# Fitting a helical minibinder to a 2Fe-2S ferredoxin-type domain

The chemical problem here is a surface with two characters. The target, a 2Fe-2S ferredoxin-type domain-containing protein from Ecdysozoa, presents a cysteine- and threonine-rich loop beside a helical stretch that mixes acidic and hydrophobic side chains. A 66-residue minibinder has to accommodate both. All the complexes are models, and the binding outcomes drawn from them are predictions, not measurements.

Target sequence: MYSFYTFRVEVTFVRANGERVKAKGKIGDSLLDVIVNNNIDFEGFGACEGTLTCSTCHLIFAKPDYDRLPEKPSDEELDMLDLAYELTDTSRLGCQITLSKDLQGLEVRVPATINDARS

Starting binder: NAAERRIRFNIRVFLTEARKRIRKVYERSRGSKALRRIKLKEAAHKIRKRLGRLLAHIARIIAAHQ

A model of the two together, with the target as the first chain:
């Protein structure tokens, strides 16, 4: 009954080793929210807790998925992205991407190297 | 004290990223003191904005712990 009312969007996170992790989030969740709310353990991921003060929520898209994203990264996101390891032309910070119905089935890669802010 | 550890961790993350930005400025401005000064001013401005976001986040952590 309420599942129609709380529209869910499925996203797949692909680890560097090829493991595929499917997770669901609500419209309005960021990709970081999806990872946190589903208790997905990507060690060191999202260290700044979505405040756009780190580059550890770096996600890599295939071009078709990248082109589905509705908004371009802000100057602040681009500045933080510049610090990420494994930066690509289709990289974004997951805390800055908000789920919508148009992103159903989105696939995103988690880079092998995440900034180690813990050391 | 979980809130204190969380706050210290966020500060360490901020400082780590700020140092990385400064390193990149030096690397990308090698051989030009004028370019370096311009880029350092830009970096300082962006780091101050990040500090504002960090302080707001710390305030939220404190409020949530009470």
């Amino acid at each position: 009954m309420y599942s129609f009312y709380t529209f869910r969007v499925e996203v797949t996170f692909v680890r560097a080793n090829g493991e595929r992790v499917k997770a669901k989030g609500k419209i309005g969740d960021s990709l970081l929210d999806v990872i946190v709310n589903n208790n997905i353990d990507f060690e060191g991921f999202g260290a700044c807790e979505g405040t756009l003060t780190c580059s550890t929520c770096h996600l890599i898209f295939a071009k078709p998925d990248y082109d589905r994203l509705p908004e371009k990264p802000s100057d602040e996101e681009l500045d933080m992205l510049d610090l990420a390891y494994e930066l690509t032309d289709t990289s974004r910070l997951g805390c800055q991407i908000t789920l919508s119905k148009d992103l159903q089935g989105l696939e995103v890669r988690v880079p092998a190297t995440i900034n180690d802010a813990r050391s | 004290n979980a809130a204190e550890r969380r706050i210290r961790f966020n500060i360490r993350v901020f400082l780590t990223e700020a140092r990385k930005r400064i390193r990149k400025v030096y690397e990308r401005s090698r051989g030009s003191k004028a370019l370096r000064r311009i880029k350092l001013k830009e970096a300082a401005h962006k780091i101050r904005k990040r500090l504002g976001r960090l302080l707001a986040h710390i305030a939220r952590i404190i409020a949530a712990h009470q």

Each mutant is built on, and compared with, the best design so far, which I call the parent.

## E17S and R53P

With E17S and R53P, predicted affinity improves, and this mutant becomes the parent. In the binder's first helix, Glu17 hydrogen-bonds to target Ser55 and lies against Cys54 and Met80; Ser17 instead bonds to the backbone of target Thr53. In the second helix, Pro53 gives up the arginine's bond to the target's Thr51 backbone and only grazes the loop.

Binder Val13, Phe14 and Lys20 gain contacts with target Cys48, Thr53 and Asp116, respectively, while binder Arg21 and Arg50 lose their salt bridges to Asp79. The binder may be reseating against the loop, but neither edit can be credited alone.

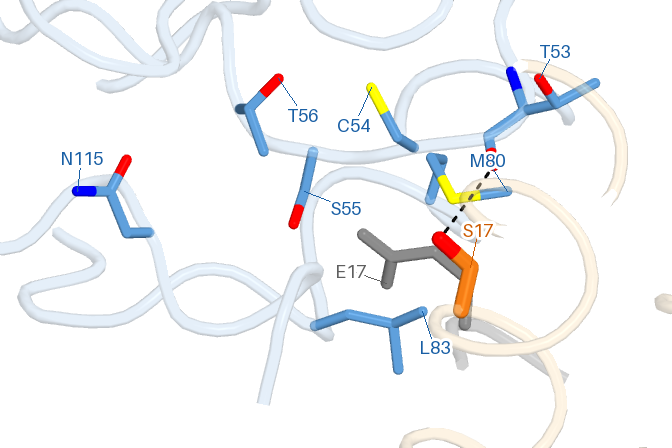
E17S near target Thr53, Cys54, Ser55 and Met80, with the old side chain gray, the new one orange and target residues blue. Throughout, dashed lines are the polar contacts of just the one model drawn; some don't hold up in repeat predictions, and the text doesn't count them.

## K24Q and K46R

Once K24Q and K46R are made, the modelled interaction weakens, so the parent stays. Binder Gln24 still rests on target Leu83 and adds a bond to the Asp82 backbone, while binder Arg46 preserves the salt bridge to Asp79. Losing a positive charge near an acidic helix could matter, but the contacts show no clear cause.

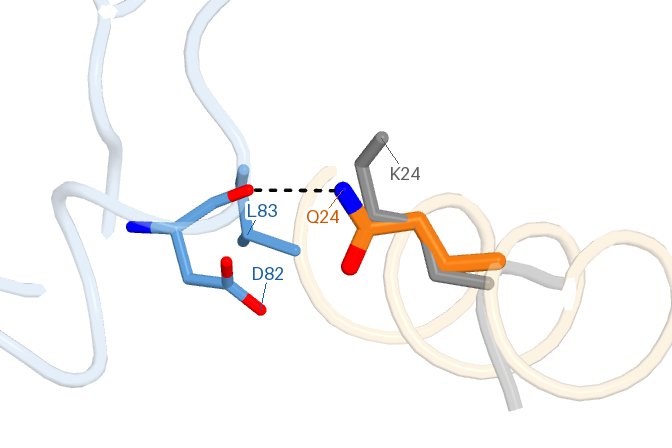
K24Q beside target Asp82 and Leu83.

## V13M and T16Q

The predicted outcome of V13M with T16Q is a large loss. Binder Val13 nestles among target Ala47, Cys48 and Cys54, whereas methionine keeps only Ala47. Binder position 16 shifts from target Ala117 to Ser119, and binder Lys20 loses its salt bridge to Asp116. A long, flexible side chain may fit the loop poorly, though either edit could be responsible.

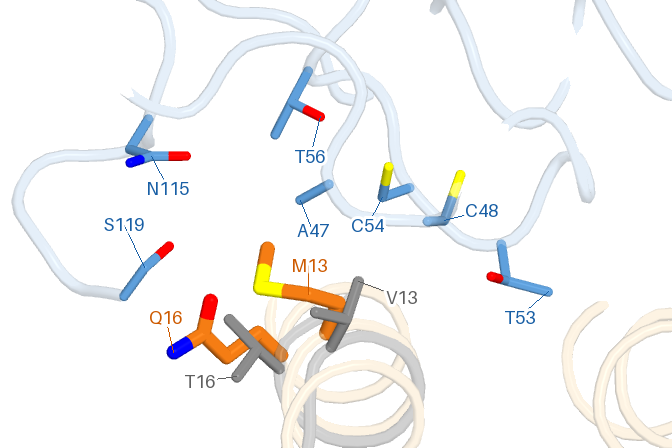
V13M and T16Q with target Ala47, Cys48, Cys54 and Ser119.

## R6K and R60E

Relative to the parent, R6K with R60E is predicted to bind worse. Binder Lys6 retains the arginine's salt bridge to target Glu49. Binder Arg60 only brushes target Thr51, and Glu60 finds no lasting partner. The contacts explain little, although an added carboxylate may be unwelcome near an acidic target.

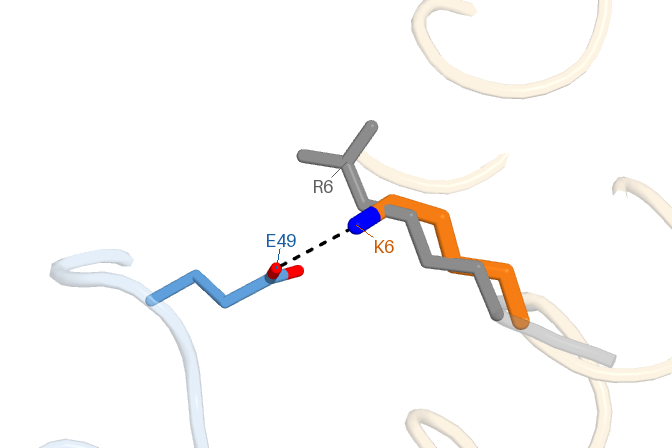
R6K beside target Glu49.

## F14I

With F14I, predicted affinity falls sharply. Binder Phe14 lies against target Thr53, and with isoleucine the binder cannot be placed reliably. I infer that a shorter, branched side chain cannot replace the broad face of the ring.

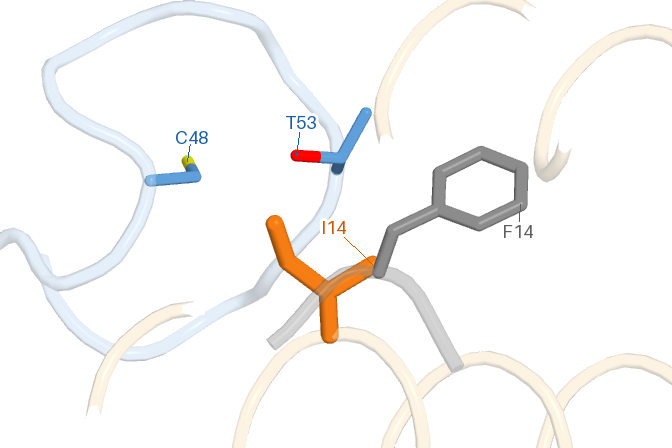
F14I near target Cys48 and Thr53.

## N10R

Once N10R is made, the computed interaction is severely undermined. Binder Asn10 hydrogen-bonds to target Glu49. Arginine might seem a natural partner for that acid, but it reaches toward Cys48 and bonds to Thr51 and Thr53 instead. Binder Val13 loses Cys48 and Lys20 loses Asp116, suggesting that the extra bulk displaces the helix.

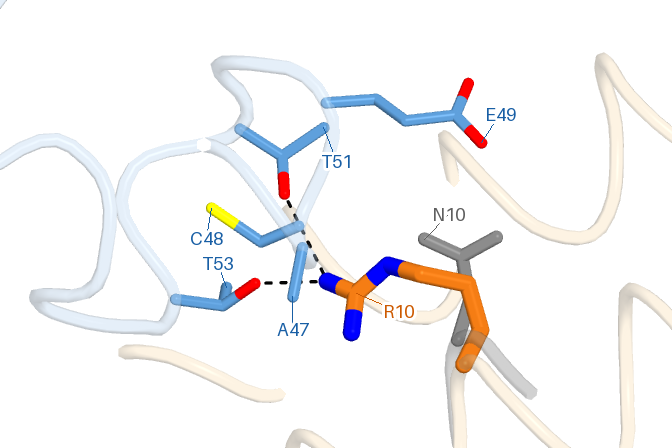
N10R among target Cys48, Glu49, Thr51 and Thr53.

## R21E and R50K

For R21E with R50K, the predicted result is a large loss. In the parent, binder Arg21 bonds to the target's Asp79 backbone and leans on Leu83. Binder Arg50 bonds to the backbone of target Thr51 and Leu52 while contacting Glu76 and Met80. The mutant has no dependable binding mode. Glutamate may be repelled by the acidic helix, and lysine lacks arginine's spread of hydrogen-bond donors, but the two effects cannot be separated.

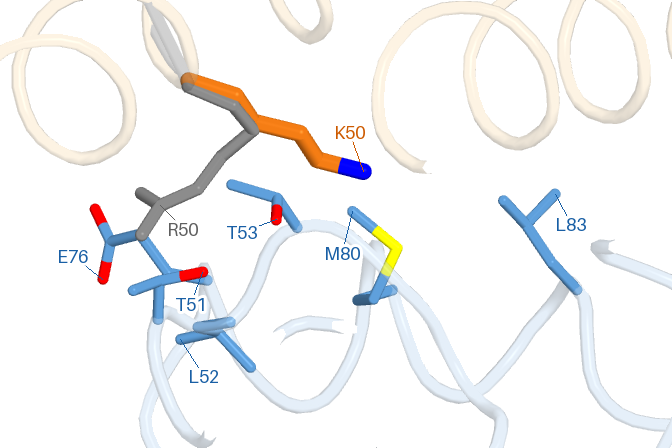
R50K, with the mutant laid onto the parent's pose, near target Thr51, Leu52, Glu76 and Met80.

## R21M

R21M is predicted to bind better than the parent, and takes its place. Binder Met21 gives up arginine's backbone bond but settles against target Asp79, Met80 and Leu83. Binder Lys49 gains a salt bridge to Asp79, while Lys20 loses its bond to the Leu83 backbone. The outgoing arginine has no salt bridge, so a flexible nonpolar chain plausibly makes better use of this hydrophobic patch. The parent now carries E17S, R21M and R53P.

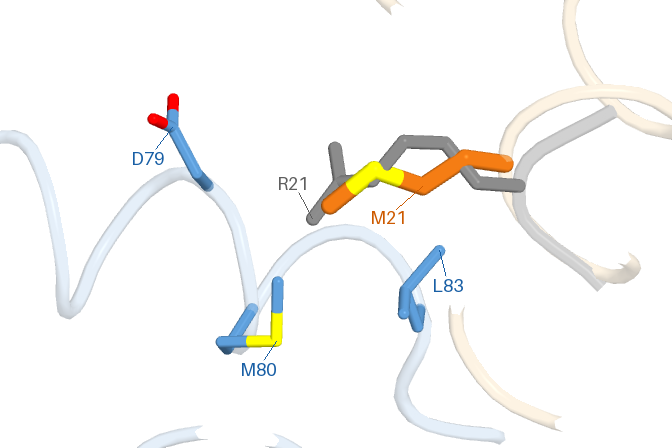
R21M against target Asp79, Met80 and Leu83.

## S17F

With S17F, predicted affinity drops steeply. The ring contacts target Thr53 and Met80 but forfeits binder Ser17's bond to the Thr53 backbone. Binder Val13 loses Ala47 and Cys54, and Met21 loses Asp79. A rigid, nonpolar ring seems to wedge its neighbours away from the target.

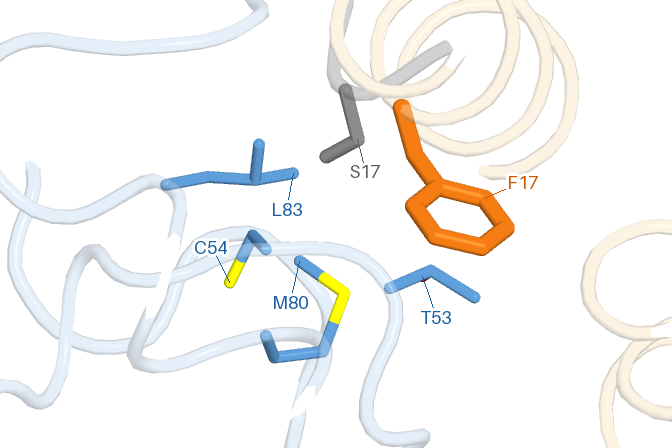
S17F among target Thr53, Cys54, Met80 and Leu83.

## R6H and K20Q

Once R6H and K20Q are made, the modelled interaction is about as strong as before, and the parent is retained. Binder His6 swaps the salt bridge with target Glu49 for a hydrogen bond. Binder Gln20, like lysine, rests on target Leu83 and bonds to Asn115. Neither charge appears essential, though new contacts from binder Arg12 and Thr16 to target Arg118 and Ala117 may compensate.

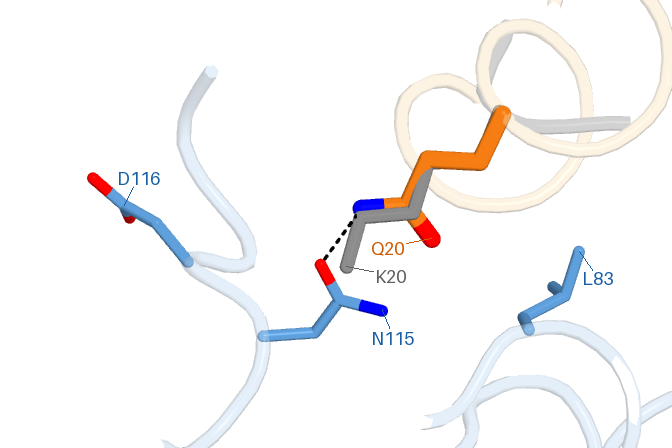
K20Q near target Leu83, Asn115 and Asp116.

## V13L and S17T

The computed outcome of V13L with S17T is a large loss. Binder Leu13 keeps valine's partners and adds target Ala117; binder Thr17 keeps the Thr53 backbone bond and adds Met80. Yet binder Asn10 loses its bond to Glu49, and both Met21 and Lys49 lose Asp79. Extra bulk at one or both positions probably shifts the binder, buying local contact at the expense of the wider fit.

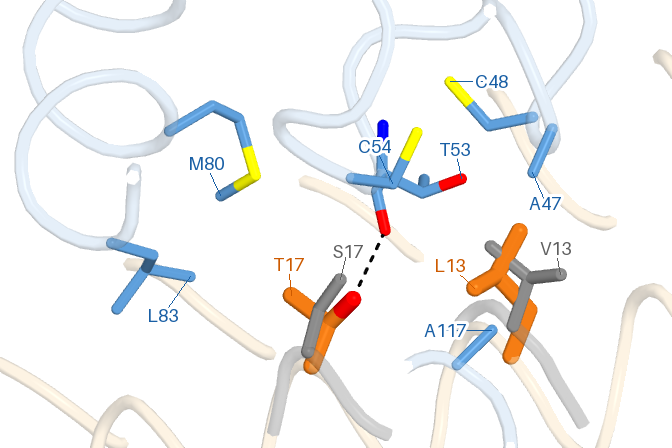
V13L and S17T with target Ala47, Cys48, Thr53, Cys54, Met80 and Ala117.

## K20R

K20R is expected to bind about as well as the parent, which stays. Binder Arg20 remains on target Leu83 and trades the Asn115 bond for bonds to Tyr85 and the Leu83 backbone. This position seems content with various long polar side chains.

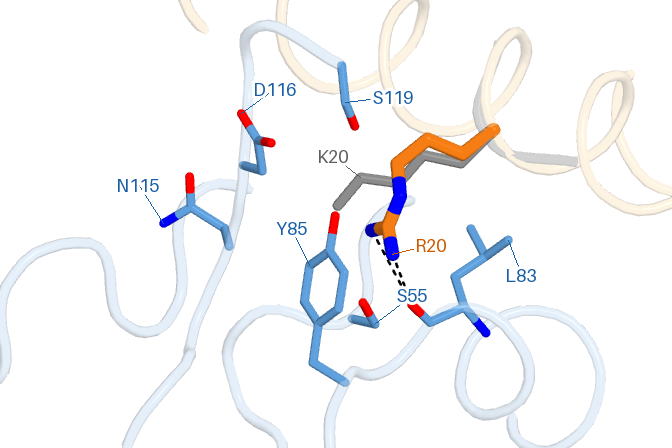
K20R near target Leu83, Tyr85 and Asn115.

## V13I

With V13I, predicted affinity is maintained, and the parent is unchanged. Binder Ile13 meets the same target residues as valine: Ala47, Cys48 and Cys54. Both side chains are beta-branched, which may be what the loop prefers, although methionine and leucine appear only alongside other edits.

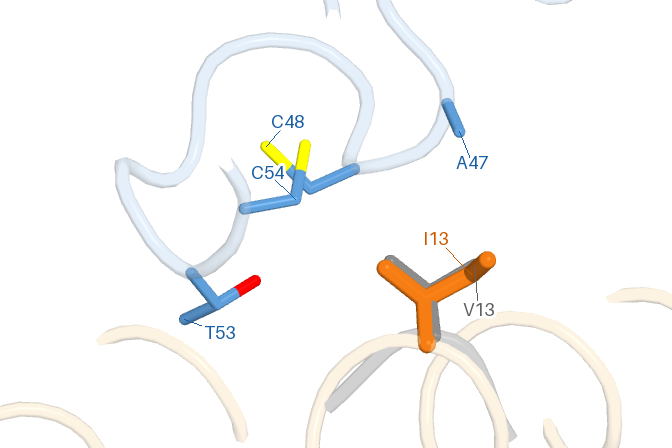
V13I against target Ala47, Cys48 and Cys54.

## R50M

Once R50M is made, the predicted interaction weakens. Binder Met50 contacts target Thr53 and Met80 but cannot reproduce arginine's bonds to the Thr51 and Leu52 backbone. Binder Lys49 also loses its salt bridge to Asp79. The guanidinium group probably ties the second helix to the loop in a way that nonpolar packing cannot.

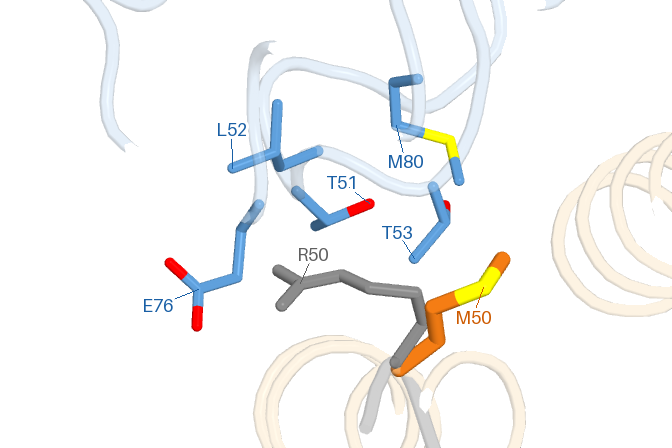
R50M among target Thr51, Leu52, Thr53, Glu76 and Met80.

## F9W

F9W brings essentially no change in predicted binding and is not carried forward. Binder Phe9 rests on target Ala47; tryptophan does too, adding a bond to its backbone and reaching Ala117 and Arg118. There is room for the larger ring, but the contacts do not explain why it earns nothing.

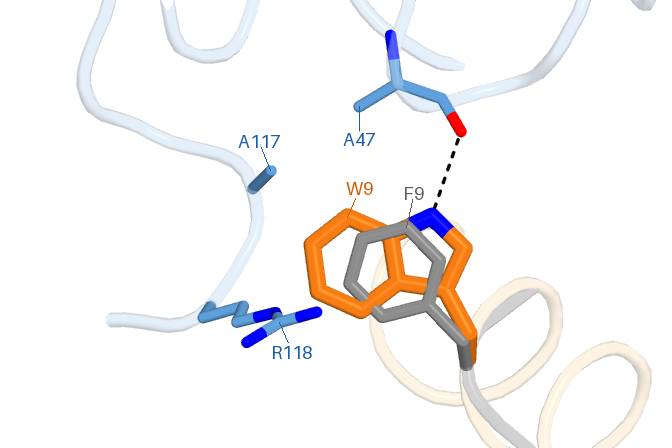
F9W beside target Ala47, Ala117 and Arg118.

## N10D

Relative to the parent, N10D is predicted to bind much worse. Binder Asn10's bond to target Glu49 gives way to a complex with no well-defined arrangement. Aspartate is nearly the same size, so the likely cause is chemical: a hydrogen-bond donor becomes a negative charge facing another. With N10R, this points to a need for a compact, neutral donor.

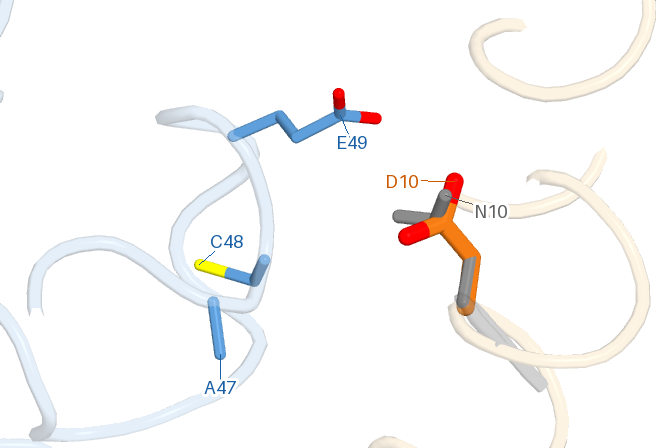
N10D, with the mutant laid onto the parent's pose, near target Ala47, Cys48 and Glu49.

## S17E

With S17E, which restores the starting residue, predicted affinity holds, and the parent keeps serine. Binder Glu17 exchanges the target's Thr53 backbone for bonds to Ser55 and Asn115, while binder Val13 and Met21 shed some packing. The position apparently accepts different polar solutions. This also cautions against crediting the first gain to E17S, although binder residue 21 has since changed.

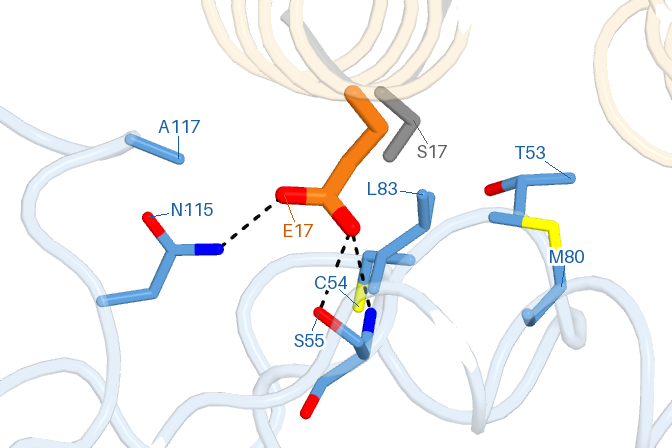
S17E near target Thr53, Cys54, Ser55 and Asn115.

## F14H

Once F14H is made, the modelled interaction is greatly weakened. Binder His14 hardly reaches target Thr53, while binder Arg50 loses its packing on Leu52 and Lys49 its bridge to Asp79. Taken with F14I, this suggests that neither aromaticity nor hydrophobicity is enough without phenylalanine's size and shape.

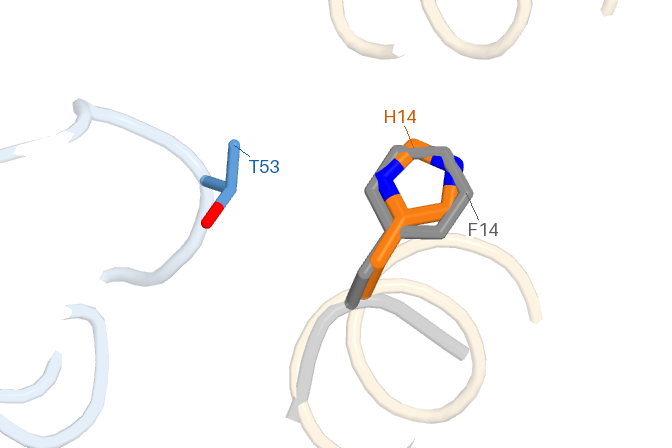
F14H beside target Thr53.

## The design with E17S, R21M and R53P

The best design overall carries these three edits. It is predicted to bind far better than the starting design, with a confidently modelled interface.

Final binder: NAAERRIRFNIRVFLTSARKMIRKVYERSRGSKALRRIKLKEAAHKIRKRLGPLLAHIARIIAAHQ

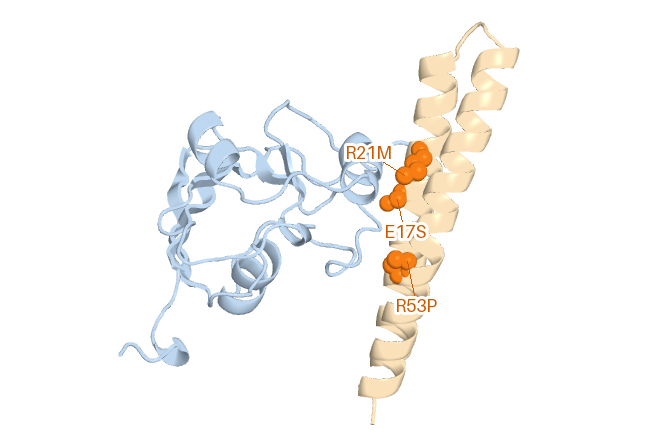
The final complex, with the target pale blue, the binder pale orange and side chains that differ from the start as orange spheres.

## What this target wants

At the target's loop, the predictions favor a close fit: binder Asn10 as a neutral donor to Glu49, valine or isoleucine at binder position 13 against Ala47, Cys48 and Cys54, and binder Phe14 on Thr53. Binder position 17 does well with serine or glutamate, each bonding to the loop, and binder Arg50 secures the backbone of Thr51 and Leu52.

At the target's helix, they favor binder Met21 over Met80 and Leu83, with binder Arg28, Lys46 and Lys49 pairing with the surrounding acids. Binder positions 6, 9 and 20 look more forgiving.

They disfavor arginine or aspartate at binder position 10, isoleucine or histidine at 14, phenylalanine at 17, and methionine at 50. Added acids and simultaneous enlargement of 13 and 17 also deserve caution, since a new local contact is worth little if it unseats its neighbours.